Designing a minibinder against a TfoX N-terminal domain-containing protein

The target is a TfoX N-terminal domain-containing protein from a Cytophagales bacterium.

Target sequence: MTSPSEVLASIAEQQPDVYKLGKTFGNPCLKLVSTNKVPVMAREASIVLKLPQETINMLLKEEGNRMYIPMTGKPMKEWLEVPDTYAHRWEALIGEATAFIQTS

Starting binder: GESDVEYRATIYRLRDEDGKRFELRVDRVTRDGEEEREFFAVRNKDGDDTVDEDFYSDVIRSDEDLEKLVRSGKLTVLSVRELQ

The two are predicted to dock like this:
């Protein structure tokens, strides 16, 4: 079984011109080499991604996807938590998040 | 009488649990002793060890947010400076 952090590490290894491994807010994450911005971070059994609101609205219709709520107790705008039950979709979603933060 | 309006800014120098440093500027407007408005802005300083300003701006939106992050150890306050 491949953990969320291992998925991110694999992506960074395969695409070192685009991503580097890092941490933000205490979580393993990908950072864009070009801007140091974070498209995605890993939790124990999920990933948290910055996505366009329209994409988030569609994904929220699926059971298990939820807005990310950090310890401050308030949902973070544009940040969606996607559990490992959808791990097969993570790489595609990470690509979408990357495109989003490059155009933001 | 004439209303008393006071503007102040507080600059927090912060470090996250990964050792990354950044500044948080909080601008406050007070009218007749009552705080009316607060604005929170995250900025990197010049240097090698930057944070994602957008990420921290998305999570720190009130004094309560900052207080929770500091109390939990997610952020450490390195210094606090008041501007006039």
């Amino acid at each position: 079984m491949t953990s969320p952090s291992e998925v991110l590490a694999s992506i960074a290894e395969q695409q070192p011109d685009v991503y580097k491994l890092g941490k933000t807010f205490g979580n393993p994450c990908l950072k864009l080499v070009s801007t140091n911005k974070v498209p995605v971070m890993a939790r124990e059994a999920s990933i948290v991604l910055k996505l366009p609101q329209e994409t988030i609205n569609m994904l929220l219709k699926e059971e298990g996807n939820r807005m990310y709520i950090p310890m401050t107790g308030k949902p973070m705008k544009e940040w969606l938590e996607v559990p490992d039950t959808y791990a097969h979709r993570w790489e595609a979603l990470i690509g979408e998040a990357t495109a989003f933060i490059q155009t933001s | 009488g004439e209303s008393d309006v006071e503007y102040r800014a507080t600059i927090y120098r912060l470090r996250d649990e990964d050792g990354k440093r950044f500044e948080l500027r909080v601008d406050r407007v007070t009218r007749d002793g009552e705080e009316e408005r607060e604005f929170f802005a995250v900025r990197n300083k010049d240097g090698d060890d930057t944070v994602d300003e957008d990420f921290y701006s998305d999570v720190i939106r009130s004094d309560e947010d900052l207080e929770k992050l500091v109390r939990s150890g997610k952020l450490t306050v390195l210094s606090v400076r008041e501007l006039q």

All structures and outcomes here are computed predictions, and none has been tested by experiment.

The first step puts tyrosine in place of binder Lys74, a loop residue lying against the target's Phe25 and Met71. The predicted effect on binding, judged against the starting design, is an improvement. Tyrosine keeps those contacts and also reaches target Gly26. Binder Glu17 gains a hydrogen bond to the Phe25 backbone, and binder Asp18 trades its contacts with target Lys23 and Gly26 for a salt bridge to target Lys31. An aromatic ring probably suits this nonpolar patch better than a charged chain. The mutant becomes the working design.

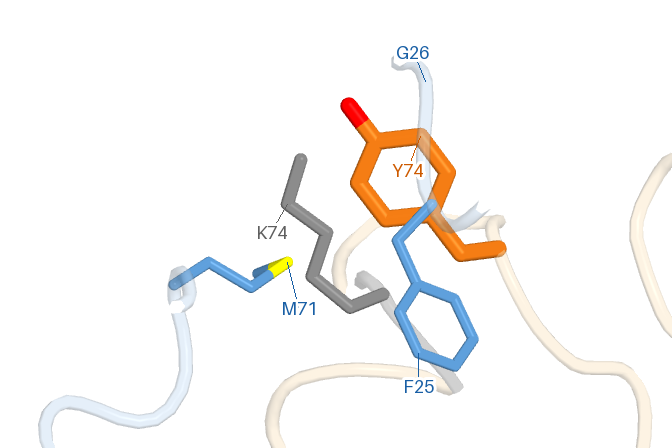
Tyrosine in place of binder Lys74 beside target Phe25, Gly26 and Met71, with the old side chain gray, the new one orange and target residues blue. These views use one predicted model apiece and draw its polar contacts as dashes; only those that persist from model to model count as bonds in the text.

The next step combines tryptophan in place of binder Arg61 with alanine in place of Leu75. The arginine, in a loop, rests on target Lys74 and hydrogen-bonds to the backbone of target Pro75, while the leucine, on a strand, touches target Phe25. The double mutant is expected to bind far less avidly than the working design. No reliable bound structure emerges, so there are no new contacts to read, and either mutation could be responsible. Both are dropped.

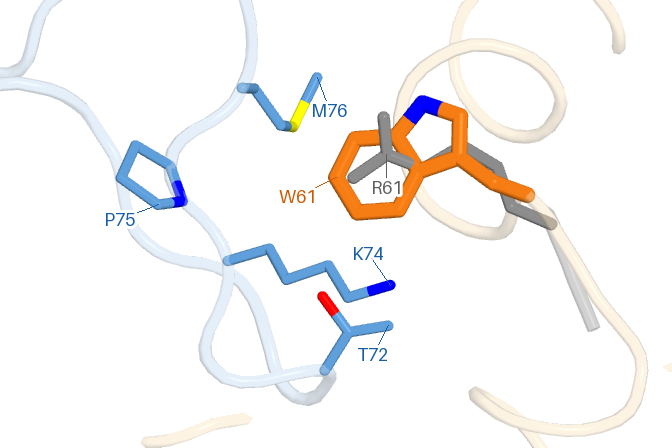
Tryptophan in place of binder Arg61, with target Thr72, Lys74, Pro75 and Met76.

Serine in place of binder Ala41 comes together with phenylalanine in place of Tyr74. The alanine is a strand residue with no steady target contact, and the tyrosine covers target Phe25, Gly26 and Met71. Predicted affinity roughly matches that of the working design. Ser41 also stays clear of the target, and Phe74 touches everything the tyrosine did, suggesting that the hydroxyl adds little to the ring. Neither mutation is kept.

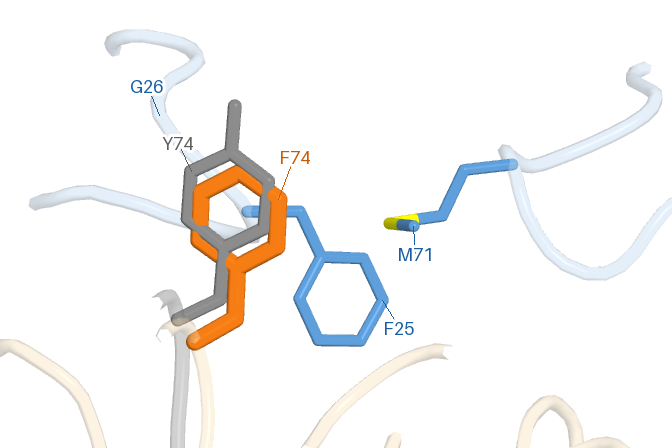
Phenylalanine in place of binder Tyr74, with target Phe25, Gly26 and Met71.

Asparagine goes in place of binder Asp49, a loop residue that makes no lasting contact with the target. The computed effect on binding is neutral. Asn49 forms a backbone hydrogen bond to target Asn36, but this needs no particular side chain and apparently adds little. Asp49 stays.

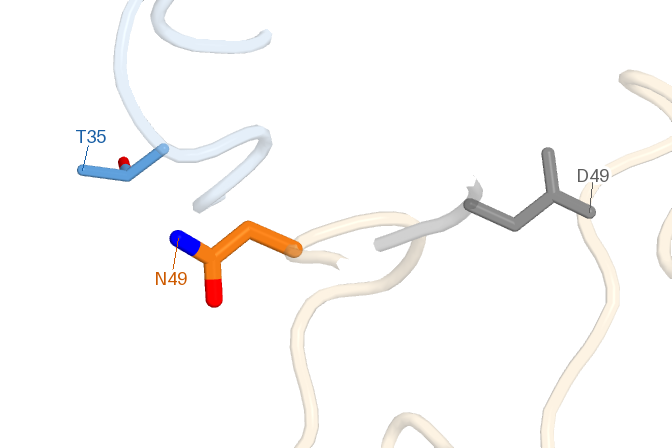
Asparagine in place of binder Asp49 near target Thr35, with the old binder laid onto the new pose.

The following step puts methionine in place of binder Leu69, which sits on the second helix against target Phe25, Met71 and Thr72. This mutant is predicted to bind about as well as the working design. Methionine holds on to Phe25 and Met71 but not Thr72. Elsewhere, binder Asp16 gains a salt bridge to target Lys31, while binder Tyr56 and Leu75 slip off Phe25. A similarly sized hydrophobic chain seems able to do much the same job, and Leu69 is retained.

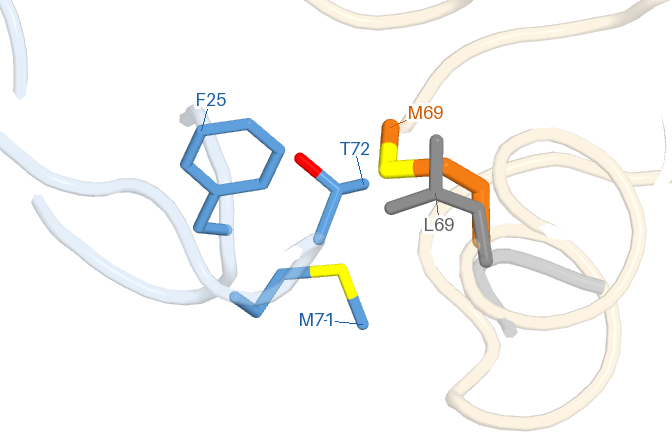
Methionine in place of binder Leu69, with target Phe25, Met71 and Thr72.

On the same helix, histidine goes in place of binder Asp65, which touches target Thr72 and forms a salt bridge with target Lys74. Predicted affinity decreases relative to the working design. Histidine still meets Thr72, but the salt bridge is gone and binder Arg61 no longer rests on the lysine. A mostly neutral ring probably cannot replace a carboxylate beside this positive charge, and the mutation is discarded.

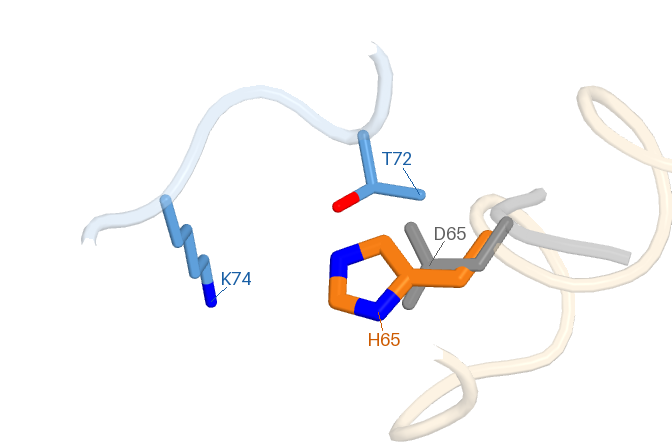
Histidine in place of binder Asp65, with target Thr72 and Lys74.

Next comes glutamine in place of binder Tyr74, the ring lying over target Phe25, Gly26 and Met71. The modelled effect on binding is a reduction. Like the original lysine, glutamine reaches Phe25 and Met71 but misses Gly26. Binder Glu17 loses its bond to the Phe25 backbone, Asp18 loses its salt bridge, and binder Lys20 comes close to the like charge of target Lys31. The results at this position suggest that a ring both covers the patch and helps seat the nearby binder loop. Tyr74 stays.

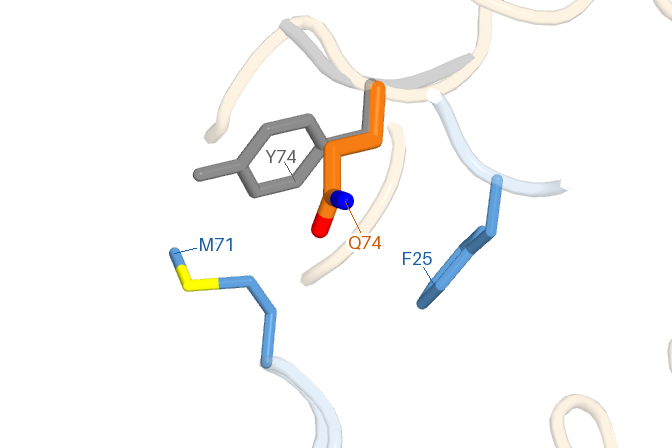
Glutamine in place of binder Tyr74 beside target Phe25 and Met71, with the old binder laid onto the new pose.

Another step pairs tyrosine in place of binder Arg61 with serine in place of Leu69. The arginine contacts target Lys74 and the Pro75 backbone, and the leucine meets target Phe25, Met71 and Thr72. The pair is expected to bind less avidly than the working design. Tyr61 lies against the lysine without the backbone hydrogen bond, Ser69 only grazes Phe25 and Met71, and binder Asp65 loses its salt bridge. Lost polar bonds and thinner hydrophobic packing are both plausible causes, and this step cannot separate them. Neither mutation is carried forward.

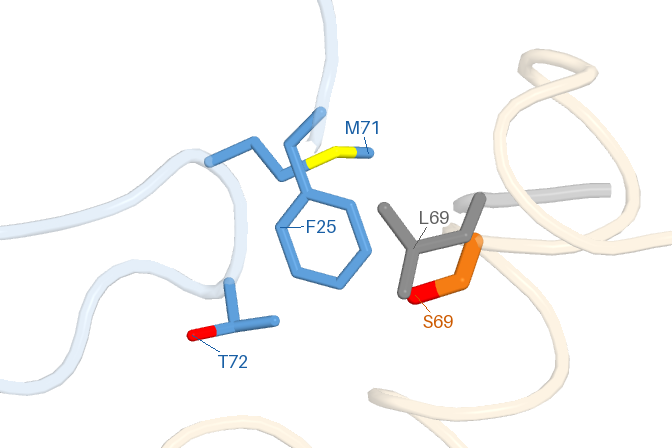
Serine in place of binder Leu69, with target Phe25, Met71 and Thr72.

Arginine goes in place of binder Phe55, on the first helix, where the ring nestles among target Thr24, Phe25, Met41, Met76 and Trp79. Computed affinity falls below that of the working design. Arginine hydrogen-bonds to Thr24 and touches target Val38 and Trp79, leaving Phe25 and the methionines. The likely cost is a charged group in a largely hydrophobic hollow, which the new bond does not repay. The mutation is set aside.

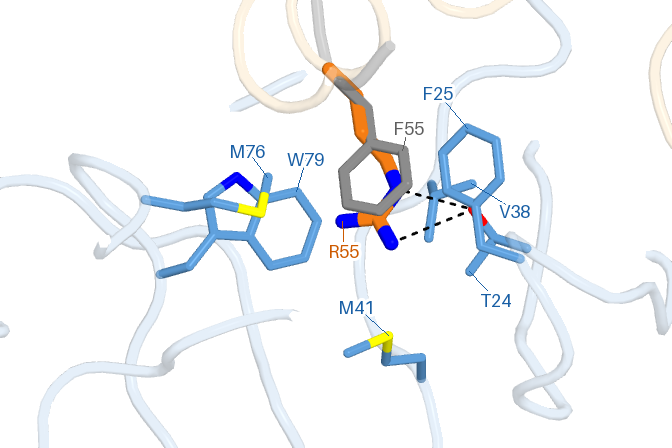
Arginine in place of binder Phe55, with target Thr24, Phe25, Val38, Met41, Met76 and Trp79.

The next mutation is aspartate in place of binder Glu17, a loop residue that touches target Lys23 and Phe25 and hydrogen-bonds to the backbone of Phe25 and Gly26. Its predicted effect on binding is an improvement. Aspartate makes the same contacts, and binder Thr50 even loses a backbone bond to target Asn36, so the contacts do not explain the gain. Possibly the shorter chain holds its carboxylate in position with less loss of flexibility. Asp17 joins the working design.

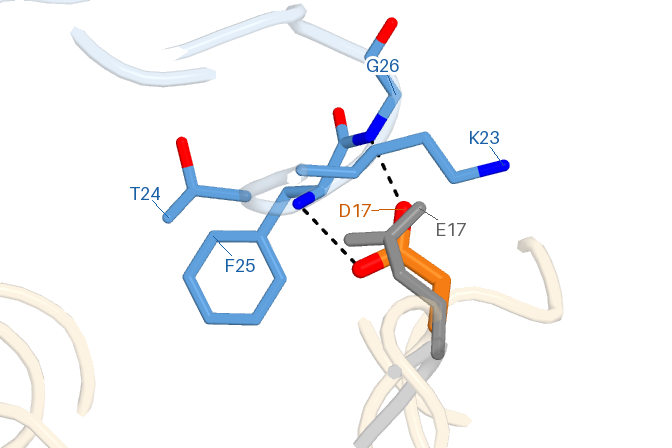
Aspartate in place of binder Glu17, with target Lys23, Thr24, Phe25 and Gly26.

Leucine in place of binder Phe55 is then combined with serine in place of Asp58, both on the first helix. The phenylalanine contacts target Thr24, Phe25, Met41, Met76 and Trp79, while the aspartate only brushes Met76. This mutant is predicted to bind more avidly than the working design. Leu55 sits against target Thr24, Val38 and Trp79, and Ser58 settles onto Met76. Leucine touches the same residues as arginine did, which suggests that arginine's trouble was its charge. Serine may also be an easier neighbor for methionine than a carboxylate is. Neither mutation can be credited alone, and both enter the working design.

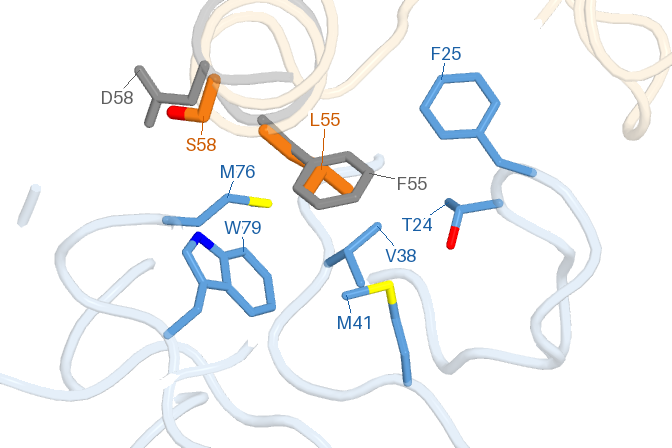
Leucine in place of binder Phe55 and serine in place of Asp58, with target Thr24, Phe25, Val38, Met41, Met76 and Trp79.

The following step puts lysine in place of binder Arg61 and histidine in place of Leu75. The arginine now hydrogen-bonds to the backbone of both target Lys74 and Pro75, and the leucine touches target Phe25. Predicted affinity drops far below that of the working design. Lys61 finds no steady contact, His75 remains on Phe25, and binder Asp17 loses its hold on that residue. Lysine keeps the charge but may lack the spread of hydrogen-bond donors that arginine offers, though the more polar histidine could equally be at fault. Both are dropped.

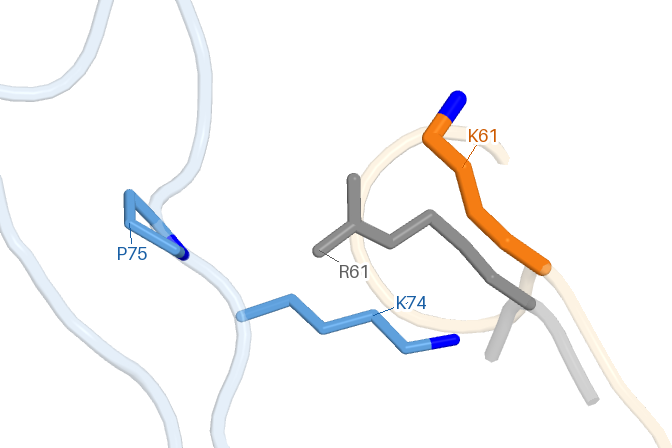
Lysine in place of binder Arg61, with target Lys74 and Pro75.

Alanine goes in place of binder Ser72, on the second helix, which makes only glancing contact with target Met71. The modelled effect on binding is neutral. Alanine rests more fully on Met71, and binder Lys68 gains a hydrogen bond to the backbone of target Thr72, but these additions appear too small to matter. Ser72 stays.

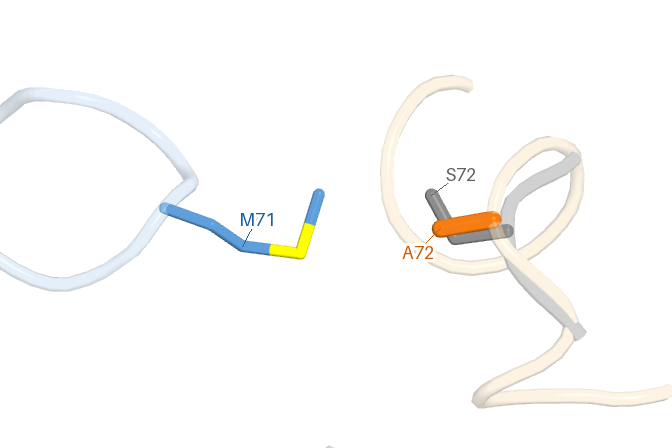
Alanine in place of binder Ser72, with target Met71.

Glutamate goes in place of binder Asp4, a loop residue with no steady target contact. The mutant is expected to bind much as the working design does. Glu4 likewise stays off the target and carries the same charge, which probably explains the result. It is not adopted.

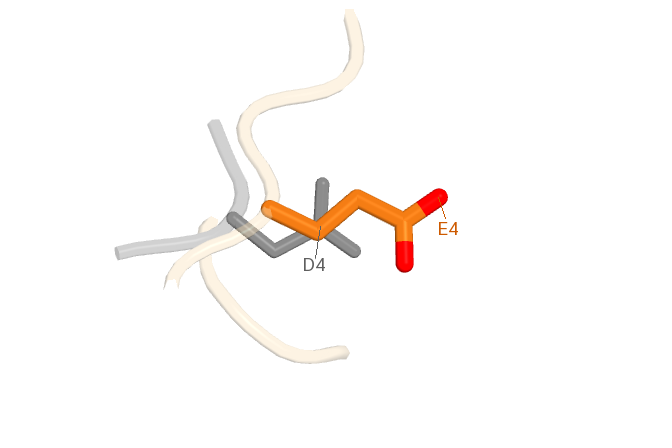
Glutamate in place of binder Asp4, with no target residue close enough to be drawn.

Next is isoleucine in place of binder Thr50, a loop residue resting against target Asn36. Computed affinity is about level with that of the working design. Ile50 exchanges that packing for a backbone hydrogen bond to the same asparagine, and this edge of the interface seems to accept either. Thr50 is retained.

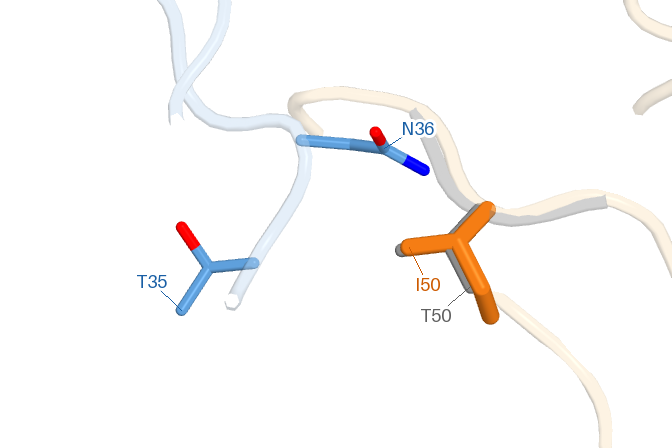
Isoleucine in place of binder Thr50, with target Thr35 and Asn36.

A further step puts glutamate in place of binder Asp17, which touches target Lys23 and Phe25 and bonds to the Phe25 and Gly26 backbone. The predicted effect on binding is a reduction. Glutamate keeps all of this and adds target Thr24, and hydrogen bonds appear elsewhere, although binder Leu75 leaves Phe25. The contacts again give no clear explanation, but the preference for the shorter acid holds with Leu55 and Ser58 present. Asp17 stays.

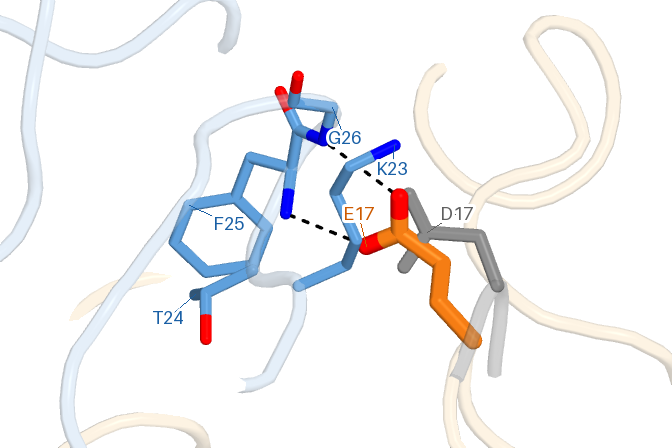
Glutamate in place of binder Asp17, with target Lys23, Thr24, Phe25 and Gly26.

Asparagine then goes in place of binder Asp17, at the same site against target Lys23, Phe25 and Gly26. This mutant is predicted to bind far less avidly than the working design. Asn17 only skims those residues and loses the backbone hydrogen bonds. It is nearly the size of aspartate, so the carboxylate is probably what matters: both its oxygens can accept bonds from backbone NH groups, and its charge suits the neighboring lysine. The mutation is discarded.

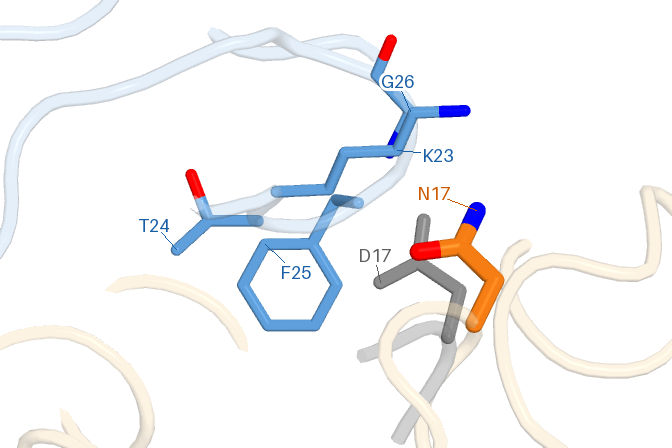
Asparagine in place of binder Asp17, with target Lys23, Thr24, Phe25 and Gly26.

Glutamate goes in place of binder Arg81, a strand residue with no lasting target contact. Predicted affinity is about the same as that of the working design. Glu81 does not engage the target either, and binder Thr50 merely switches from packing against target Asn36 to hydrogen bonding with it. Reversing a charge outside the interface appears to matter little here, and Arg81 stays.

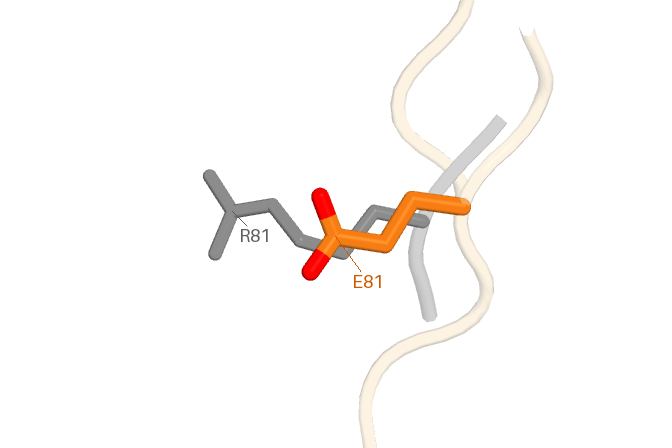
Glutamate in place of binder Arg81, with no target residue close enough to be drawn.

The best design overall carries Asp17, Leu55, Ser58 and Tyr74. It is predicted to bind far better than the starting design, and its interface is modelled with confidence.

Final binder: GESDVEYRATIYRLRDDDGKRFELRVDRVTRDGEEEREFFAVRNKDGDDTVDEDLYSSVIRSDEDLEKLVRSGYLTVLSVRELQ

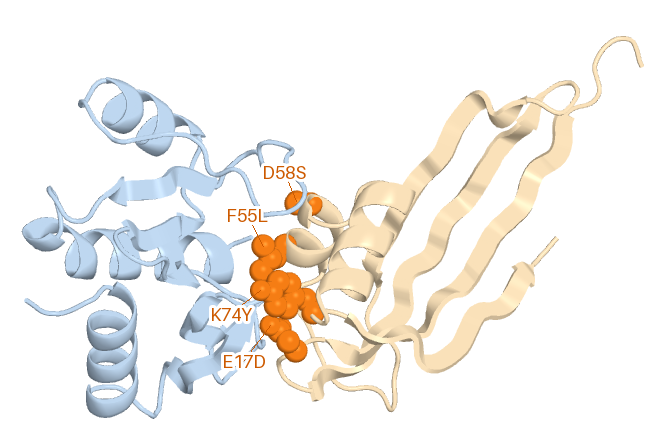
The whole final complex, with the target pale blue, the binder pale orange and the side chains that differ from the start as orange spheres.

The predictions favor a binder that surrounds the target's Phe25 and Met71 with nonpolar side chains. Binder position 74 does best with an aromatic ring, either tyrosine or phenylalanine, and position 69 accepts leucine or methionine. Binder Tyr56, Val59 and Leu75 complete the cover over Phe25. Against target Thr24, Val38 and Trp79, the favored choice is leucine at binder position 55, tested only together with a small, neutral serine at 58 beside target Met76.

Around this core, the predictions favor specific polar partners. Binder position 17 needs a carboxylate for the backbone of target Phe25 and Gly26, with aspartate ahead of glutamate. Binder Asp65 pairs with target Lys74, while Asp18 and Asp54, neither of them varied, pair with target Lys31 and Lys50. Binder Arg61, bonded to the backbone of target Lys74 and Pro75, looks worth keeping, although it was only ever changed alongside Leu69 or Leu75.

The predictions argue against a neutral amide at binder position 17, histidine at 65, arginine in the hydrophobic hollow at 55, and flexible polar chains at 74. The substitutions tried at binder positions 4, 41, 49, 50, 72 and 81 make little predicted difference, even where they add a contact.